Scientist: The target is a Concanavalin A-like lectin/glucanases superfamily protein from Alphaproteobacteria.
Target sequence: MEKTIWTLDSLEKIGGHAVSQEGSPKLIDTPAGKAVAFDGVEDIVYVADHPLAGAETWTIEAVFRPDGGAFEQRWLHLAEADPVNGDAQTPRTLFELRVVEGGWYSDAFTTGPGYNKALIVPENVFPLGRWYTVQQSFDGKIYRSYVDGVLQAEAEIAYVPQAAGRTAIGMRINKATPFKGAVHSLYFTRRALTPAEFQRLPEGL
Starting binder: MEPPMTPEERAEKVRQIEALQAELEALVASGKDDARIRELFEELFSDVAGLPFETLAEARQWQRLDEEVNETLMAWARRRQ

Structure prediction before any mutation:
């Protein structure tokens, strides 16, 4: 089994896919290579692909740094395309976060025909300004979310594979709920990985 | 498969969310029934996350609903410590 890897080291192509941008997202240097920084106001990157299209089971992993900003930030949005009604309300899977006193807490969300589930543990607050790995997975029955490979929440859902479409990074695909921070890399697997199989923080982060 | 939520369905869903939030606030104020409180938080967060919007003004309105749920949750958590 191989992971599909999207390293955010270019604003022209990510994962071999065409990229467009709005606002002024910026390439930055980290000890582990390039990342893209988002200003928490209007920065967004669109990638012309839904990397989990047709997947019956899956894992999404990210390496990112939340830097503060607004309460609600929906910073990764995988969307099925709808050429008639637009992509904002189609079947979709998101990484989200909430900024509260003391830091941030994670929110993973997936919705479509017959399923609509947010995995949120507001009591588990993590400091801002650090790099984290975050994960979410679906094993055919159970939807799970993790921070640094530690399980946060899980629920049974009747997931239906999403169709092809595109991805927004930095905000929802319709430019709501901007993220303040940086994203280094994303990993997509067509199987529910265990924590032992998750990507570690790159050395130096 | 499912058609987009109509304006009437959206308004009804918002009313349902507001009713659940009112129940949540009452239970948190009473200090009773923690299991029901947990169920309401989970349902409310999922419901608000799934609300469609056509404008940024609607998006901000839904964000305020989400903030209200979170404020109630944090109040409940602090009182239990």
The structures and binding effects discussed here are all computed; none was measured at the bench. The first round makes Q63E on the binder's helix 3, turning a neutral amide into an acid. Which way does predicted binding move?

Colleague: Down, and steeply: binding is predicted to deteriorate by a large margin, so the starting design remains the running best. The binder's Gln63 rests against the target's Glu72. With glutamate there, the model no longer settles on a dependable arrangement of the two proteins. A likely reason is repulsion between two negative charges.

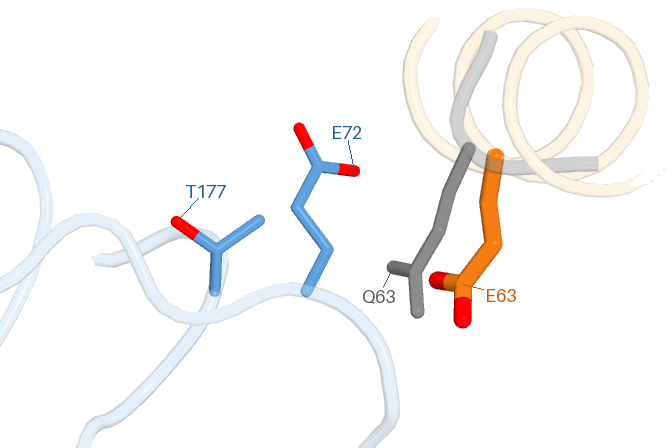
Q63E laid onto the earlier design's pose, with the old side chain in gray, the new one in orange and the target's Glu72 and Thr177 in blue. Only one of the repeated predictions is pictured each time, with dashes for its possible hydrogen bonds; the text goes by what most predictions agree on, which may be fewer bonds.

Scientist: The next substitution is M1Y, in the loop at the binder's start, giving a flexible side chain an aromatic replacement. Could it boost the binder's avidity?

Colleague: No, it likely reduces binding, again by a large margin in the predictions, and the starting design stays in place. Met1 has no lasting contact with the target, and the tyrosine version yields no trustworthy pose. Nothing in the contacts explains so large a drop.

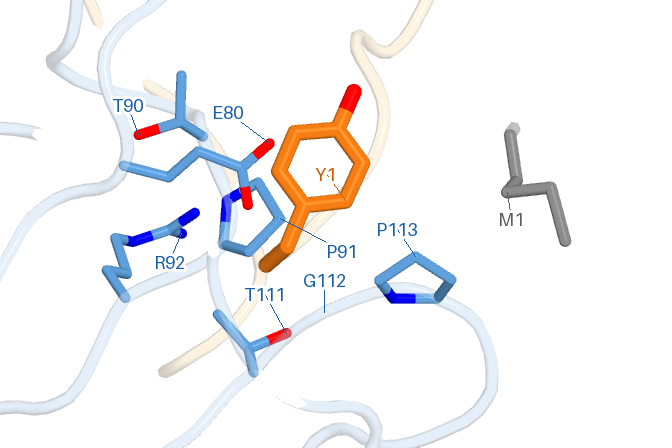
M1Y laid onto the earlier design's pose, with the target's Glu80, Thr90, Pro91, Arg92, Thr111, Gly112 and Pro113.

Scientist: Now F53E, in the loop between the binder's helices 2 and 3: a big apolar ring becomes a charged chain. How does it rate?

Colleague: Harmful, most likely, and severely so; the running best is unchanged. Phe53 lies over the target's Arg172, Asn174 and Ala176, while its backbone hydrogen-bonds to Gln89. With glutamate, the predicted docking becomes unreliable. Glutamate probably can't replace the broad apolar surface of the ring.

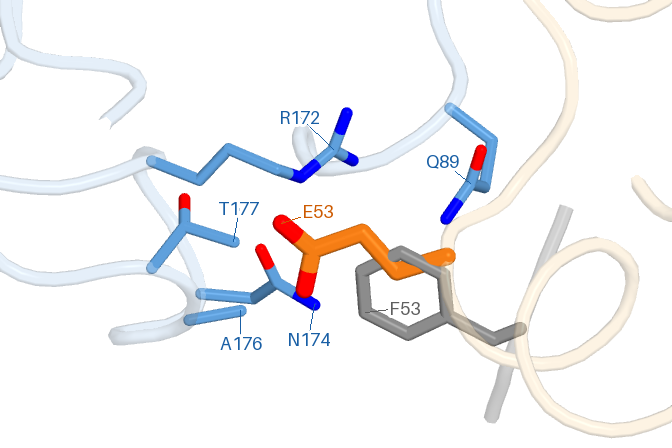
F53E laid onto the earlier design's pose, with the target's Gln89, Arg172, Asn174, Ala176 and Thr177.

Scientist: A49H comes next, on helix 2, replacing a tiny side chain with a polar aromatic one. Can it be regarded as beneficial?

Colleague: Yes, it is predicted to be beneficial, by a clear margin, and A49H becomes the running best. Ala49 only touches the target's Phe109. His49 keeps that contact, adds packing on Asp107 and Ala118, and hydrogen-bonds to Glu96, Arg98 and Asp107, while its backbone bonds to Arg74. Elsewhere, the binder's Gln63 gains a hydrogen bond to the target's Glu72. The gain plausibly comes from a larger, polar side chain reaching charged residues that alanine cannot.

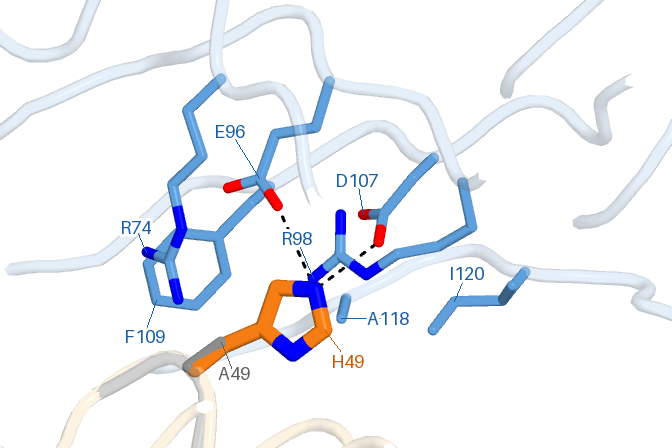
A49H, with the target's Arg74, Glu96, Arg98, Asp107, Phe109, Ala118 and Ile120.

Scientist: With His49 in place, F45L trims an aromatic ring to a smaller apolar side chain, also on helix 2. Does it compromise recognition?

Colleague: Yes, recognition is predicted to be badly compromised, so the A49H design is kept. Phe45 packs against the target's Ile120 and Pro122. Leucine is also apolar, yet the model loses confidence in how the binder sits. Greasiness alone seems insufficient here; the ring's size or aromatic character probably matters.

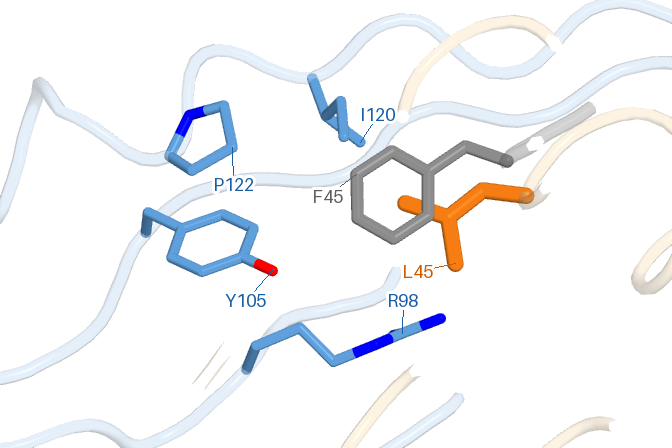
F45L, with the target's Arg98, Tyr105, Ile120 and Pro122.

Scientist: E42K reverses a charge on helix 2. What direction does binding take?

Colleague: Downward: predicted binding deteriorates, though less drastically than with F45L, and the A49H design is retained. Glu42 makes only slight contact with the target's Lys117, and Lys42 makes no steady contact at all. The hydrogen bond from the binder's Gln63 to Glu72 also disappears. Placing one lysine near another is probably unfavorable, although the local contact was small to begin with.

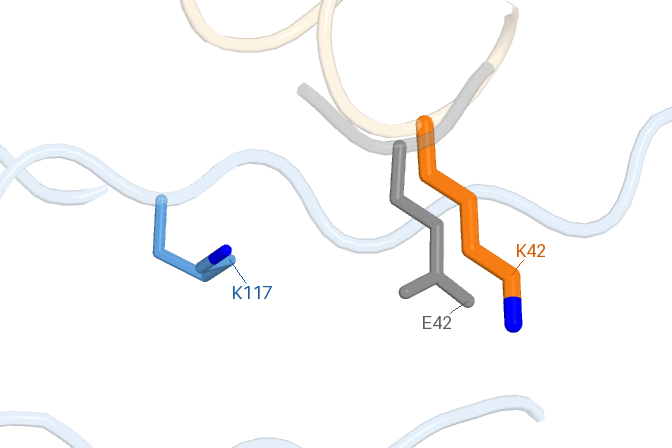
E42K, with the target's Lys117.

Scientist: M1Y returns, this time on the running best with His49. Could it boost avidity now?

Colleague: No, binding likely stays level, so the substitution isn't carried forward. Met1 just grazes the target's Asp82. Tyr1 packs on Thr90, Pro91, Thr111, Gly112 and Pro113, and its backbone hydrogen-bonds to Thr111 and Asn116. Meanwhile, the binder's Phe53 loses its backbone bond to Gln89, and Leu56 loses its packing on Ala176. The new contacts may simply be offset by the lost ones.

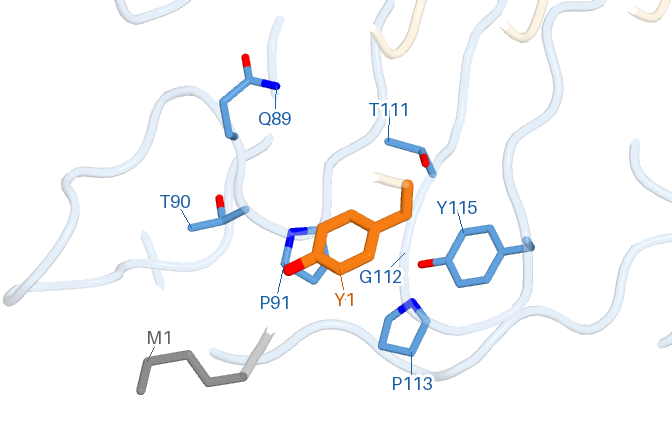
M1Y, with the old binder laid onto the new pose and the target's Gln89, Thr90, Pro91, Thr111, Gly112, Pro113 and Tyr115.

Scientist: E67M swaps an acid for a flexible apolar side chain on helix 3. How would you rate it?

Colleague: Neutral, most likely, by the predictions; the running best keeps Glu67. Both side chains pack on the target's Phe71, and no other contact is seen to change. The charge at this position apparently contributes little.

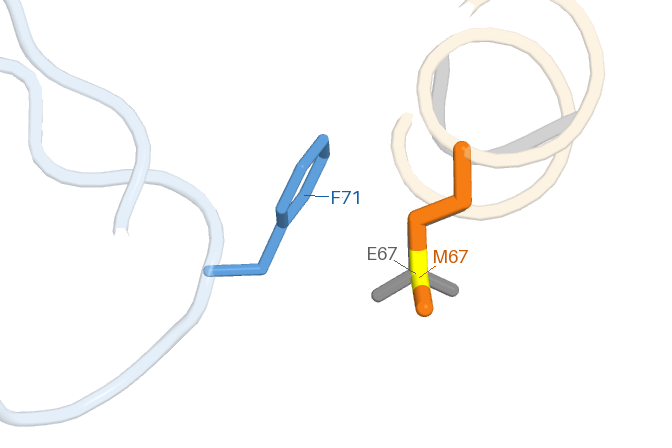
E67M, with the target's Phe71.

Scientist: H49Y revisits position 49, exchanging one polar aromatic side chain for a larger one. Is it beneficial?

Colleague: No, it is predicted to be strongly detrimental, and His49 stays. Histidine's hydrogen bonds to the target's Glu96, Arg98 and Asp107, and its packing around Phe109, are no longer supported by a reliable pose. Tyrosine is bulkier and lacks histidine's ring nitrogens, so an aromatic ring with some polarity is probably not enough.

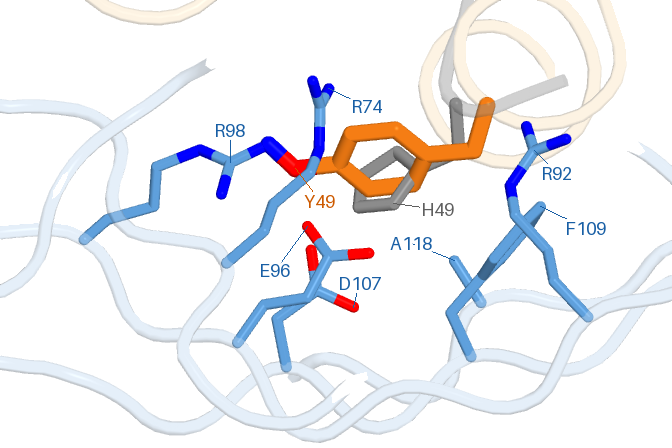
H49Y, with the target's Arg74, Arg92, Glu96, Arg98, Asp107, Phe109 and Ala118.

Scientist: E2D shortens an acidic side chain in the binder's first loop. Does that compromise recognition?

Colleague: No, recognition is predicted to be unaffected, and the running best stays as it is. Glu2 lightly touches the target's Gly112, Pro113 and Gly114; Asp2 lightly touches the last two. The charge is the same and the contact slight either way, which probably explains the lack of effect.

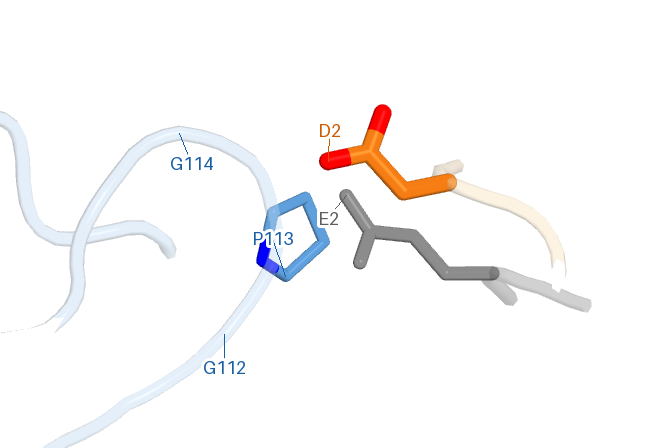
E2D, with the target's Gly112, Pro113 and Gly114.

Scientist: Q63R puts a positive charge at position 63. Which way does binding go?

Colleague: Sharply downward in the predictions, so Gln63 remains. Gln63 packs on and hydrogen-bonds to the target's Glu72, whereas Arg63 finds no steady partner. The binder's Leu56 loses Ala176, and both Asp66 and Glu67 lose Phe71. A new salt bridge from the binder's Arg80 to Glu123 doesn't make up for this. Opposite charges should attract, so arginine's greater size may be the problem.

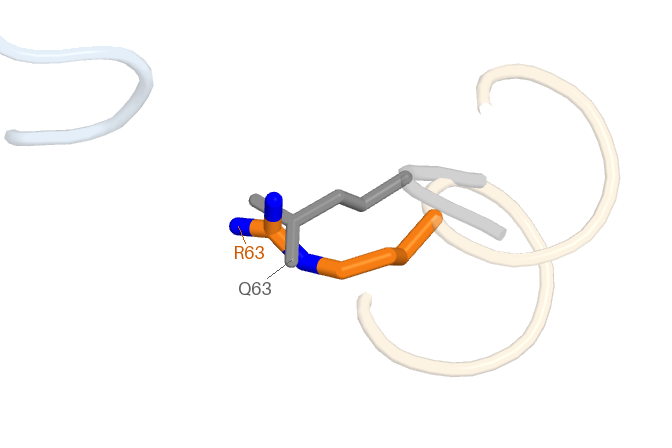
Q63R, with the old binder laid onto the new pose and no target residue close enough to be drawn.

Scientist: W76Y replaces a large aromatic side chain with a smaller one near the end of helix 3. Could avidity rise?

Colleague: No, it likely reduces binding, by a plain rather than drastic margin in the predictions, and Trp76 is kept. Trp76 only brushes the target's Glu123, and Tyr76 has no steady contact. The binder's Arg38 also loses its salt bridge with Glu123. Tyrosine's smaller size may account for the lost touch, but the contacts don't show why Arg38 lets go.

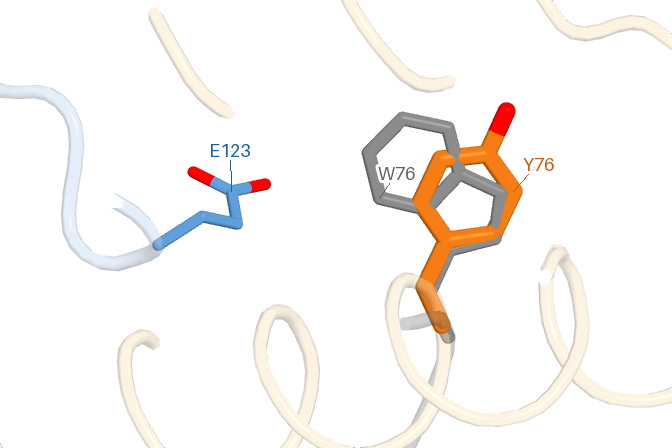
W76Y, with the target's Glu123.

Scientist: D66W trades a small acid for a large aromatic side chain on helix 3. Your rating?

Colleague: Harmful, most likely, with a large predicted loss; the running best is unchanged. Asp66 forms a salt bridge with the target's Arg98 and packs on Phe71, despite sitting close to the like-charged Glu72. Tryptophan leaves the model without a convincing pose. It can't supply the negative charge that pairs with Arg98, a likely cause.

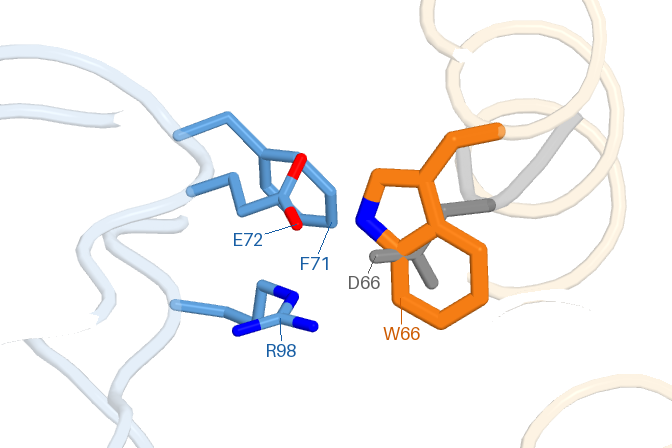
D66W, with the target's Phe71, Glu72 and Arg98.

Scientist: D66V tries a much smaller uncharged side chain at the same place. Is it beneficial?

Colleague: No, it is predicted to be detrimental, again by a large margin, so Asp66 stays. Valine also removes the partner for the target's Arg98, and the docking again becomes uncertain. Since a bulky and a compact replacement both fail, the missing charge is the simpler inference.

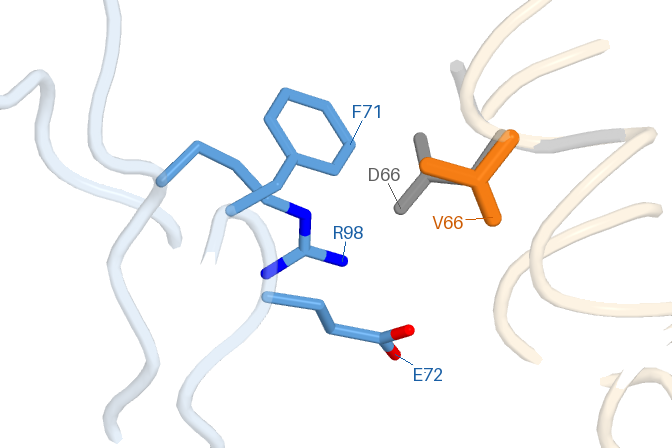
D66V laid onto the earlier design's pose, with the target's Phe71, Glu72 and Arg98.

Scientist: L73V trims one apolar side chain to another on helix 3. Does it compromise recognition?

Colleague: No, recognition is predicted to improve, and by a large margin, making this the new running best. Val73 still packs on the target's Pro122, as Leu73 does. The added contacts come from the neighboring Met74, which now packs on Val100 and Tyr105. The smaller side chain may let Met74 sit closer.

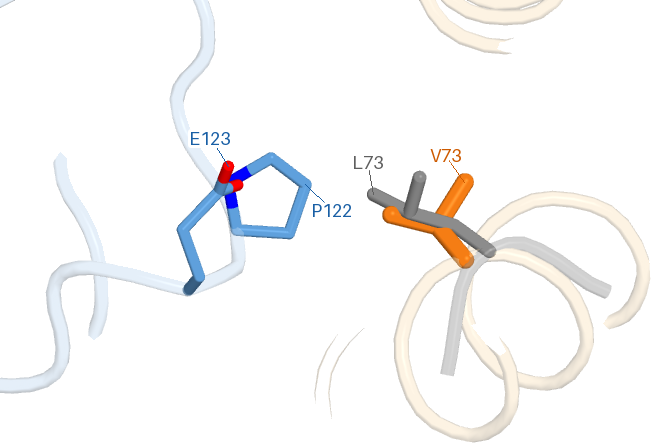
L73V, with the target's Pro122 and Glu123.

Scientist: Which design stands at the end?

Colleague: The one carrying A49H/L73V, predicted to bind far better than the starting design. Whether it truly binds is unknown.
Final binder: MEPPMTPEERAEKVRQIEALQAELEALVASGKDDARIRELFEELFSDVHGLPFETLAEARQWQRLDEEVNETVMAWARRRQ

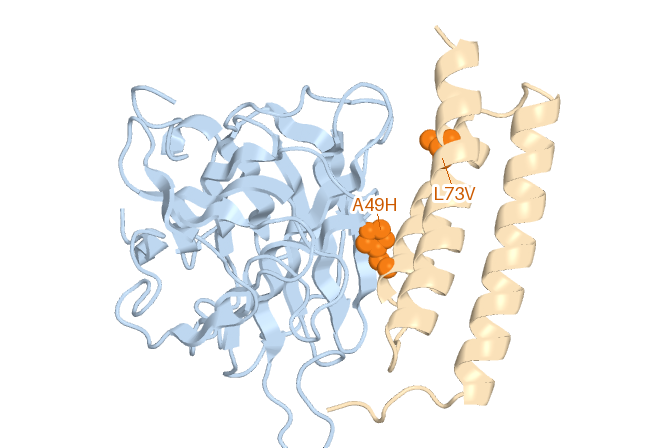
The whole final complex, with the target in pale blue, the binder in pale orange and the side chains that differ from the start as orange spheres.

Scientist: So what does this target want from a binder?

Colleague: The predictions favor a polar, mid-sized histidine at position 49, amid the target's Glu96, Arg98, Asp107 and Phe109; alanine does less, and tyrosine fails. They favor an acid at 66 to pair with Arg98, and a neutral glutamine at 63 beside Glu72, where both glutamate and arginine fail.

Phenylalanine suits 45, against Ile120 and Pro122, and 53, over Arg172, Asn174 and Ala176. Avoid shrinking the first to leucine or putting an acid at the second. At 73, a compact valine against Pro122 is favored over leucine, perhaps because it helps Met74 make contact.

Keeping Glu42 and Trp76 also looks wise, though their own contacts are slight and the reasons less certain. Position 67 tolerates glutamate or methionine, and position 2 either acid. Tyrosine at position 1 offers no predicted gain: it is harmful in the starting design and neutral once His49 is present, so a substitution's effect can depend on the design around it.